# Mutating a minibinder against a Flavobacteriales ankyrin repeat protein

A tryptophan, with a phenylalanine one helical turn away, marked one end of the binding site on this target, an ankyrin repeat domain-containing protein from Flavobacteriales. The rest of the site was largely helical, mixing hydrophobic side chains with lysines.

Target sequence: MGQAEKNNEMEKSSQRVTLNNVSYPPKIILAWAKAIEGDKGFLKWLNENGYKELAMSVFAIYLKDDARNWLLENGYAHLMAMINAAEGNIPAQKWLLSNDMMTFFHIAMAVENERKSWDWLKKHCGLEIFILTKSIEKIKDKIDENHNDIHYFGRDL

Starting minibinder, 92 residues: NEDDELDLLSVSDLSKESGVPISDEEIEKMSDEEMIRYIVEVLRANGVEVTEEDFDVDGYRNPSLFDMFEDLPTNIMIEVVLLLEKIKERRQ

The predicted pose of the binder on its target:
Amino acid sequence: MGQAEKNNEMEKSSQRVTLNNVSYPPKIILAWAKAIEGDKGFLKWLNENGYKELAMSVFAIYLKDDARNWLLENGYAHLMAMINAAEGNIPAQKWLLSNDMMTFFHIAMAVENERKSWDWLKKHCGLEIFILTKSIEKIKDKIDENHNDIHYFGRDL
Amino acid sequence: NEDDELDLLSVSDLSKESGVPISDEEIEKMSDEEMIRYIVEVLRANGVEVTEEDFDVDGYRNPSLFDMFEDLPTNIMIEVVLLLEKIKERRQ
Repeated sequence: MGQAEKNNEMEKSSQRVTLNNVSYPPKIILAWAKAIEGDKGFLKWLNENGYKELAMSVFAIYLKDDARNWLLENGYAHLMAMINAAEGNIPAQKWLLSNDMMTFFHIAMAVENERKSWDWLKKHCGLEIFILTKSIEKIKDKIDENHNDIHYFGRDL
Repeated sequence: NEDDELDLLSVSDLSKESGVPISDEEIEKMSDEEMIRYIVEVLRANGVEVTEEDFDVDGYRNPSLFDMFEDLPTNIMIEVVLLLEKIKERRQ
């Protein structure tokens, strides 16, 4: 798809999602972290109260292709890029840097065990972002440990 | 949709898991200094050595707090963040 469609998607996204998407209120970041860790109540709340993209990002972390496609199709490529980058996808890591999405980049690289990115988050972000990053790390680690039984974490999502 | 507010991030609910139970009514009556003392109590109950002086009057940023929190359960970290945000809102 051409640059005009990307520009239109960017314009639409900047009304709901900024260049630094983790500008959500702290309580929303914390709800997101709880949902990532498997709390269905917070997941349902996000989906129903204007944060559907965060709920879909949880499903995407749990490897649900429909949610991954939804994020890309609905102007949330930056969330999908963070998730892919946290899975080790180098093009996604470069995309985040190229688009100046430094918080998402460092979240992803911290999940990938880059000490410098943990230091960056501690220096430039609040505790809520640290908590979010730890939640993503925990779930990615559990998914890696249970590669033969994805249902342990994603069955109820 | 009977209830638009989930039991979203309630300090009283989280406090049951942190081992220092407290009601929402008690929290609302607390001064900022009392809330900081409560935060210290919560952290100490969970194995973190802190004092009230580790939380400056602005309540926020001591980089060493991230290191102290690193191994805490998520719910305990969330309870502390919610209380710190409440102090921040009161000071504005």

All structures and changes in binding described here were computed, and none was measured at the bench.

In the starting model, binder Leu6, Leu8 and Leu9 covered the patch around target Phe42 and Trp45. The binder's fifth helix lay against target Leu127 and Phe130, and its sixth ran past target Lys27, Leu30, Lys34 and Ile131. Each step mutated the running best, initially the starting design.

## Step 1: Leu9→Gln

Leu9→Gln was predicted to hurt binding and was not kept. This binder loop leucine had rested against target Lys27, Leu30 and Phe42. The glutamine mutant could not be placed reliably, so its contacts were unknown, but a polar amide plausibly suited that greasy surface less well.

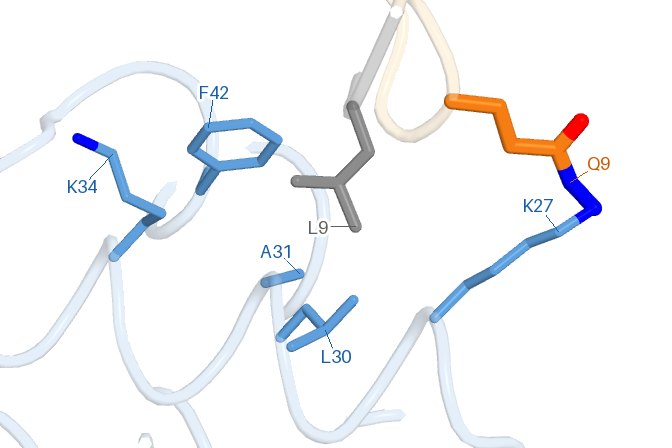
Leu9→Gln, with the old side chain in gray, the new one in orange, and target residues including Lys27, Leu30 and Phe42 in blue. In every panel, a dashed line is a polar contact in that particular model; the description keeps to bonds found in a majority of the models.

## Step 2: Leu6→Asp

The Leu6→Asp mutant was expected to bind far more avidly, and it became the running best. In the binder's first helix, leucine had leaned on target Trp45, whereas aspartate formed a salt bridge with target Lys27. Binder Leu8 also gained contact with target Ala31. The charge pair probably helped seat this end of the binder.

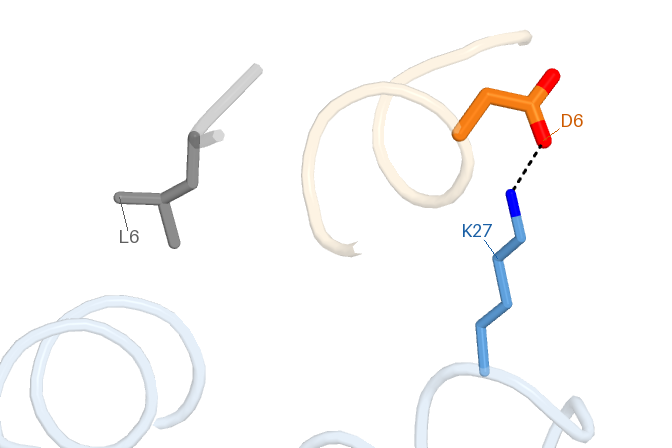
Leu6→Asp beside target Lys27, with the old binder laid onto the new pose.

## Step 3: Leu8→Ile

Relative to the running best, Leu8→Ile bound far worse in the prediction and was dropped. Isoleucine at this first-helix position still met target Phe42 and Trp45 but lost Ala31. Its branch lies closer to the backbone than leucine's, which may have altered the fit, although that alone did not establish why the cost was so large.

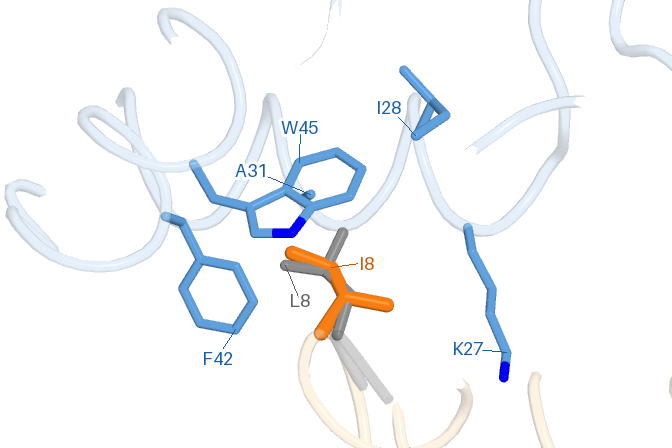
Leu8→Ile among target residues including Ala31, Phe42 and Trp45.

## Step 4: Val48→Ala

Val48→Ala weakened predicted binding and was set aside. Neither side chain at this binder loop position made lasting contact with the target, so the interface offered no explanation.

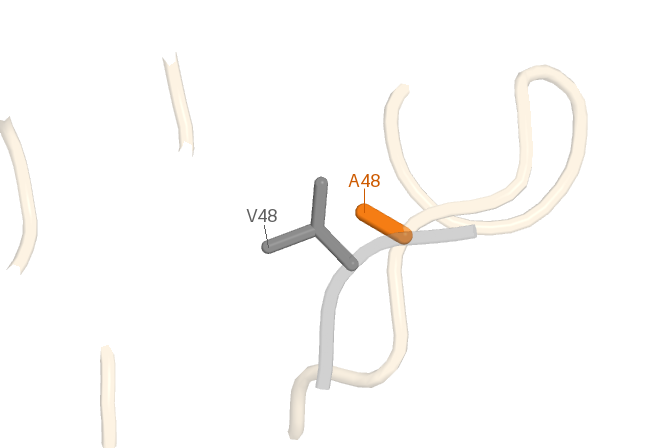
Val48→Ala, with no target residue close enough to draw.

## Step 5: Glu79→Leu

The Glu79→Leu mutant was expected to bind less avidly than the running best, so glutamate stayed. Although the position lay in the binder's sixth helix, neither residue consistently engaged the target, and the contacts left the loss unexplained.

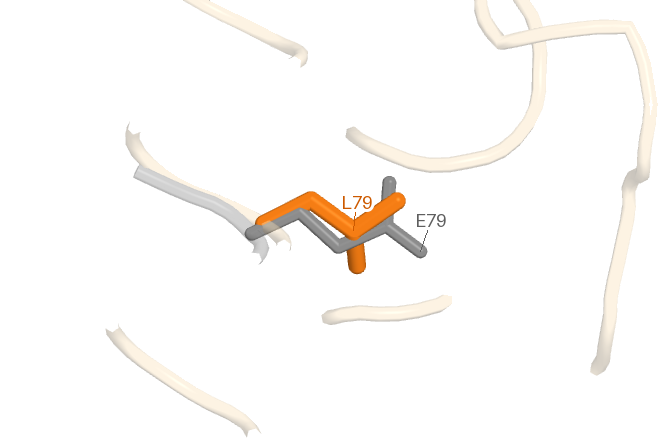
Glu79→Leu, with no target residue within drawing range.

## Step 6: Val81→Ile

Against the running best, Val81→Ile was modelled to bind far worse and was discarded. This sixth-helix valine had nestled among target Leu127, Glu128 and Ile131. Isoleucine lost Glu128, and binder Tyr60 came away from target Leu127. The space may have been too snug for an extra carbon.

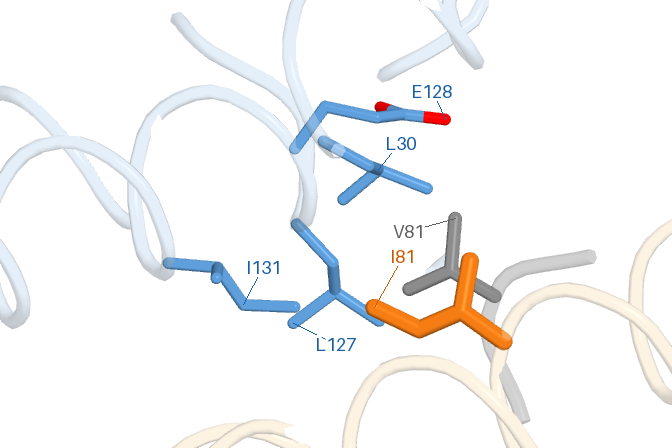
Val81→Ile with target Leu30, Leu127, Glu128 and Ile131.

## Step 7: Met35→Ile

Met35→Ile left predicted binding about the same and was not adopted. That was consistent with its place in the binder's fourth helix, where neither residue had a persistent target partner.

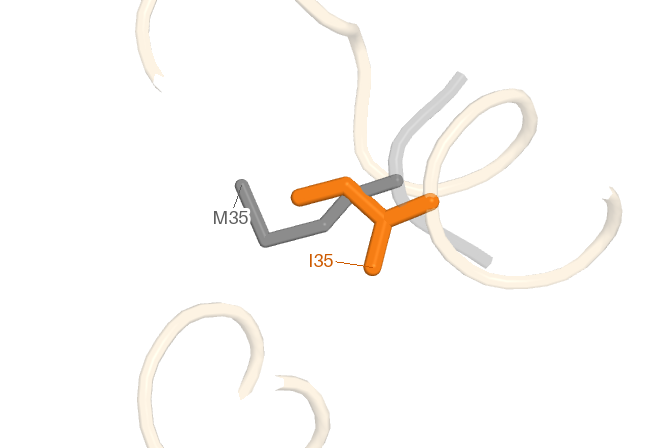
Met35→Ile, with no target residue near enough to show.

## Step 8: Phe66→Val

The Phe66→Val mutant was expected to bind far less avidly and went no further. From the binder's fifth helix, the ring had spanned target Lys122, Gly126, Leu127 and Phe130. Valine no longer reached Gly126, and binder Tyr60 lost target Leu127. Glycine leaves room that a large partner can fill, and valine was probably too small to do so.

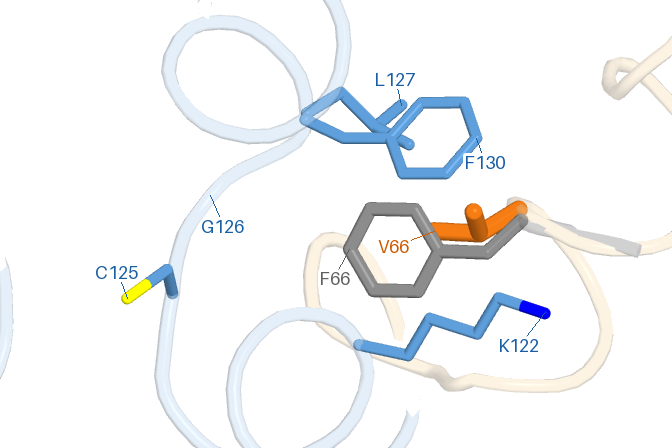
Phe66→Val near target residues including Lys122, Gly126, Leu127 and Phe130.

## Step 9: Gln92→Tyr

Relative to the running best, Gln92→Tyr had much poorer computed binding and was not kept. Neither version of the binder's C-terminal residue held on to the target. Binder Tyr60 again parted from target Leu127, but the contacts did not reveal how the mutation led to either change.

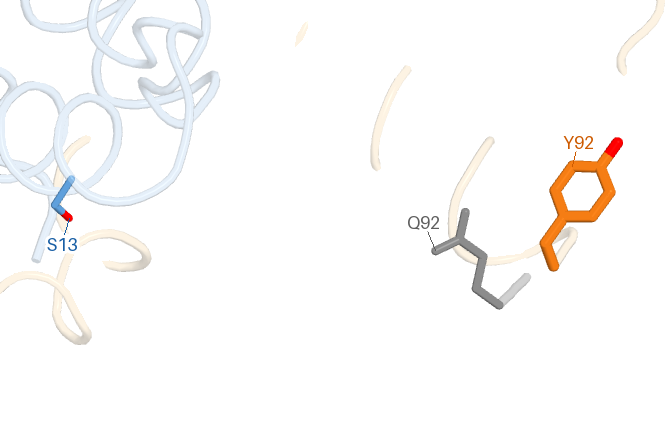
Gln92→Tyr with target Ser13.

## Step 10: Leu82→Asp

Leu82→Asp was predicted to hurt binding greatly, so leucine remained. From the binder's sixth helix, it had pressed against target Lys27 and Leu30. Aspartate made a salt bridge with Lys27 but gave up Leu30, and the pose shifted. Binder Val81 reached target Leu30 and binder Glu85 reached target Pro26, while binder Thr74 stopped packing against target Glu37. The charge pair apparently could not replace leucine's hydrophobic fit.

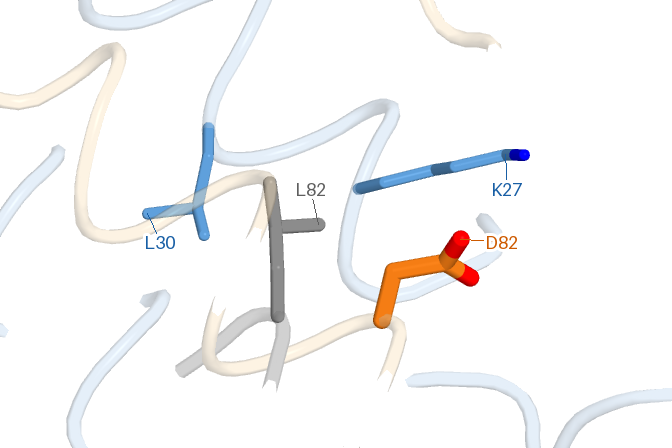
Leu82→Asp with target Lys27 and Leu30.

## Step 11: Leu72→Phe

The Leu72→Phe mutant was expected to bind less avidly and was dropped. Both side chains at this binder loop position only grazed target Lys138. The ring gained nothing visible, and the reason for the decline was unclear.

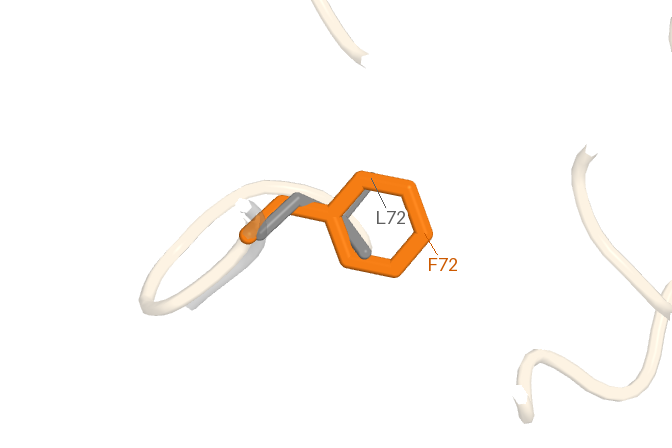
Leu72→Phe, with no target residue close enough to appear.

## Step 12: Glu85→Leu

Relative to the running best, Glu85→Leu was predicted to bind better, and it was carried forward alongside Asp6. This sixth-helix glutamate had sat near the like charge of target Glu128, whereas leucine settled against target Pro26. Relief of repulsion and new nonpolar contact could both have helped, and this step did not separate them.

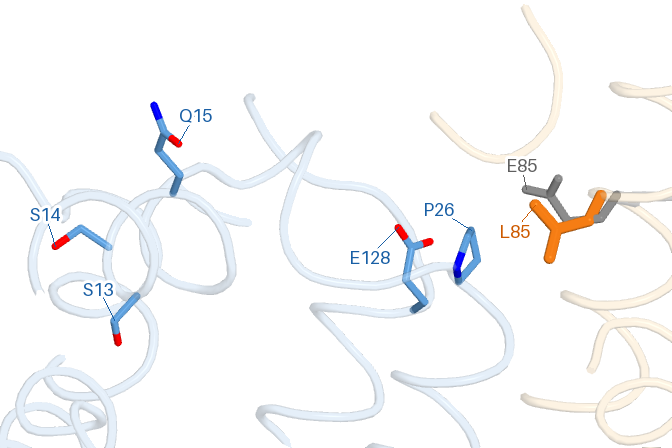
Glu85→Leu near target residues including Pro26 and Glu128.

## Step 13: Leu8→Ile

Leu8→Ile, now made with binder Leu85 present, left predicted binding roughly unchanged and was not adopted. As in step 3, isoleucine retained target Phe42 and Trp45 and lost Ala31. That lost contact therefore could not by itself explain the earlier penalty, and the effect seemed to depend on the rest of the design.

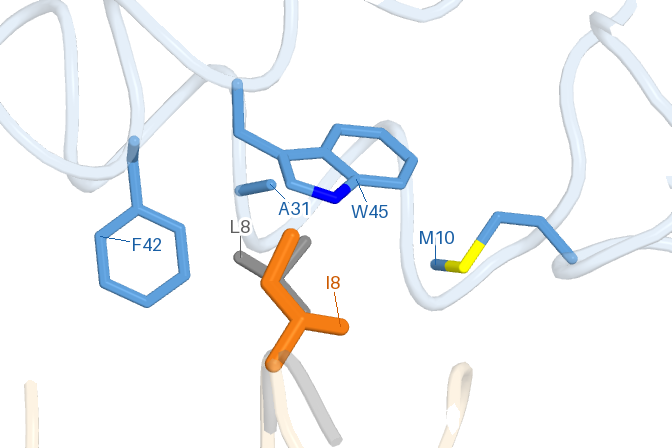
Leu8→Ile with target Met10, Ala31, Phe42 and Trp45, the old binder laid onto the new pose.

## Step 14: Leu82→Lys

The Leu82→Lys mutant was expected to bind far less avidly and was discarded. Where leucine had fitted against target Lys27 and Leu30, lysine merely brushed Leu30. Binder Leu9 lost target Leu30, and hydrogen bonds from binder Thr74 to target Lys138 and binder Asn75 to target Lys34 disappeared. Binder Thr74 and Val81 did gain packing against target Lys134 and Leu30, respectively. With both charges now disfavored here, lost hydrophobic packing was the likeliest shared cause.

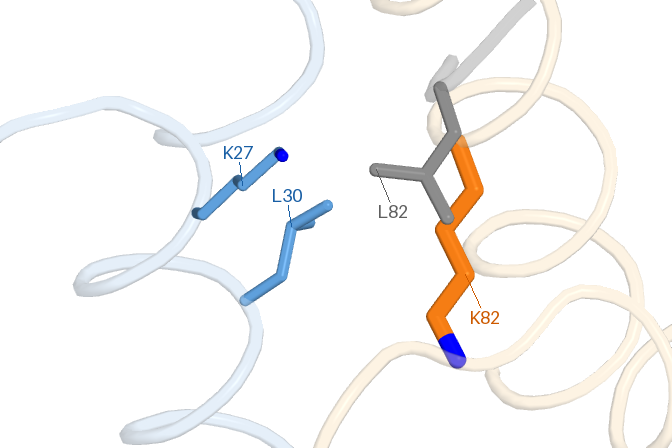
Leu82→Lys with target Lys27 and Leu30.

## Step 15: Asp4→Glu

Compared with the running best, Asp4→Glu was modelled to bind about equally and was not retained. This first-helix aspartate had skimmed target Trp45 and Asn49. The longer glutamate lay more fully against Trp45, without evident benefit.

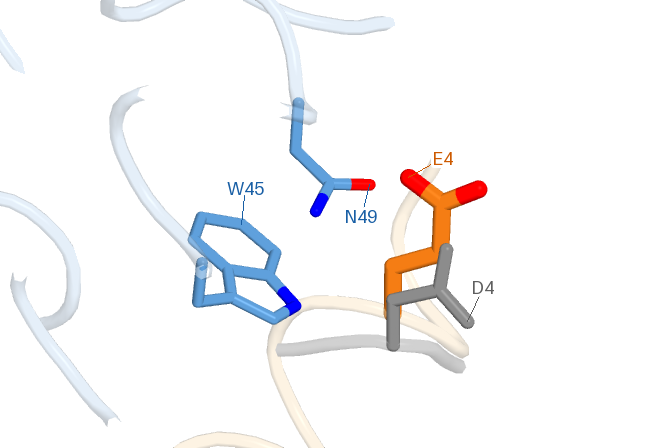
Asp4→Glu with target Trp45 and Asn49.

## Step 16: Thr74→Glu

Thr74→Glu hurt predicted binding, so threonine stayed. In the binder's sixth helix, it had hydrogen-bonded to target Glu37 and Lys138 while resting against Glu37. Glutamate instead lay against target Lys34 and hydrogen-bonded to target Ser135, but brought its negative charge close to Glu37. Repulsion and the lost bonds probably outweighed the new contacts.

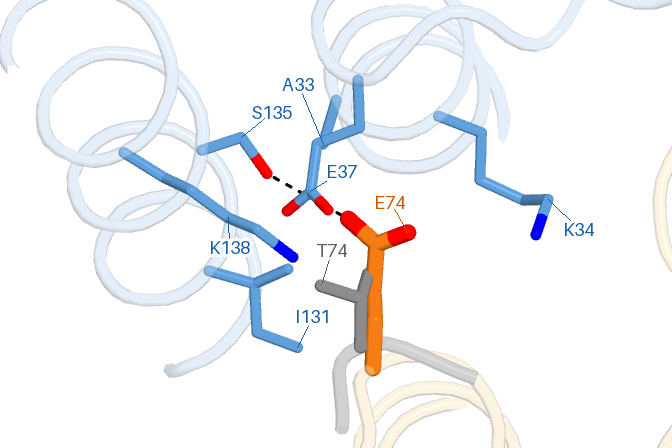
Thr74→Glu among target residues including Lys34, Glu37, Ser135 and Lys138.

## Step 17: Leu82→Phe

The Leu82→Phe mutant was expected to bind less avidly and was not kept. The ring retained target Lys27 but lost Leu30, which binder Val81 picked up. Binder Glu17 and Glu89 gained salt bridges to target Lys34 and Lys27, respectively, while binder Thr74 and Asn75 lost their hydrogen bonds to target Lys138 and Lys34. The penalty was milder than for either charged residue, suggesting that hydrophobicity helped but leucine's shape also mattered.

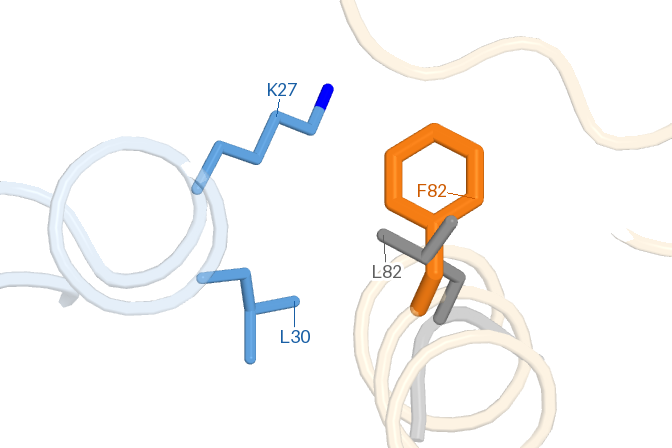
Leu82→Phe with target Lys27 and Leu30.

## The design with Leu6→Asp and Glu85→Leu

The best design overall carried Leu6→Asp and Glu85→Leu. It was predicted to bind far better than the start, and its interface was modelled with confidence.

Final sequence: NEDDEDDLLSVSDLSKESGVPISDEEIEKMSDEEMIRYIVEVLRANGVEVTEEDFDVDGYRNPSLFDMFEDLPTNIMIEVVLLLLKIKERRQ

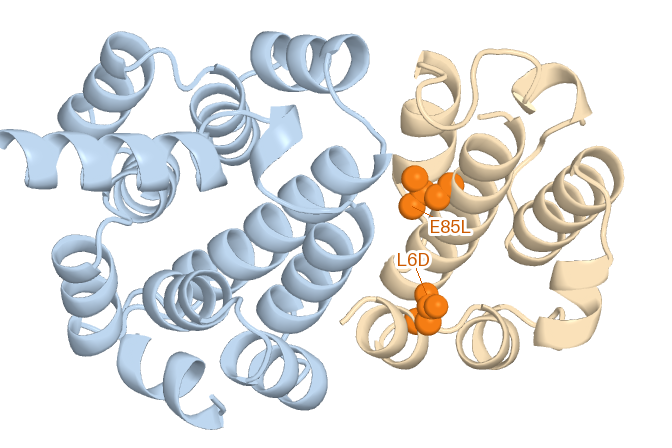
The whole final complex, with the target in pale blue, the binder in pale orange, and the side chains from Leu6→Asp and Glu85→Leu as orange spheres.

## What the predictions favored

The predictions favored closely fitted hydrophobic side chains on the binder: Leu9 and Leu82 against target Lys27 and Leu30, a large ring at 66 over target Gly126 and Phe130, and a compact valine at 81 against target Leu127 and Ile131. Leucine was the safer choice at binder position 8, beside target Phe42 and Trp45. Binder Tyr60, Leu65, Phe69, Met77 and Ile78 added packing but were never varied.

Around that core, the favored binder residues were an aspartate at 6 to pair with target Lys27, a nonpolar leucine at 85 near target Pro26 and Glu128, and a neutral, hydrogen-bonding threonine at 74 between target Glu37 and Lys138.

The predictions argued against binder acids facing target Glu37 or Glu128, glutamine at 9, a smaller side chain at 66, extra bulk at 81, and charge or an aromatic ring at 82. Positions away from the interface were not reliably free to change, either. Although the site was rich in lysines, new salt bridges were disfavored when they came at the expense of binder Leu82's fit against target Leu30.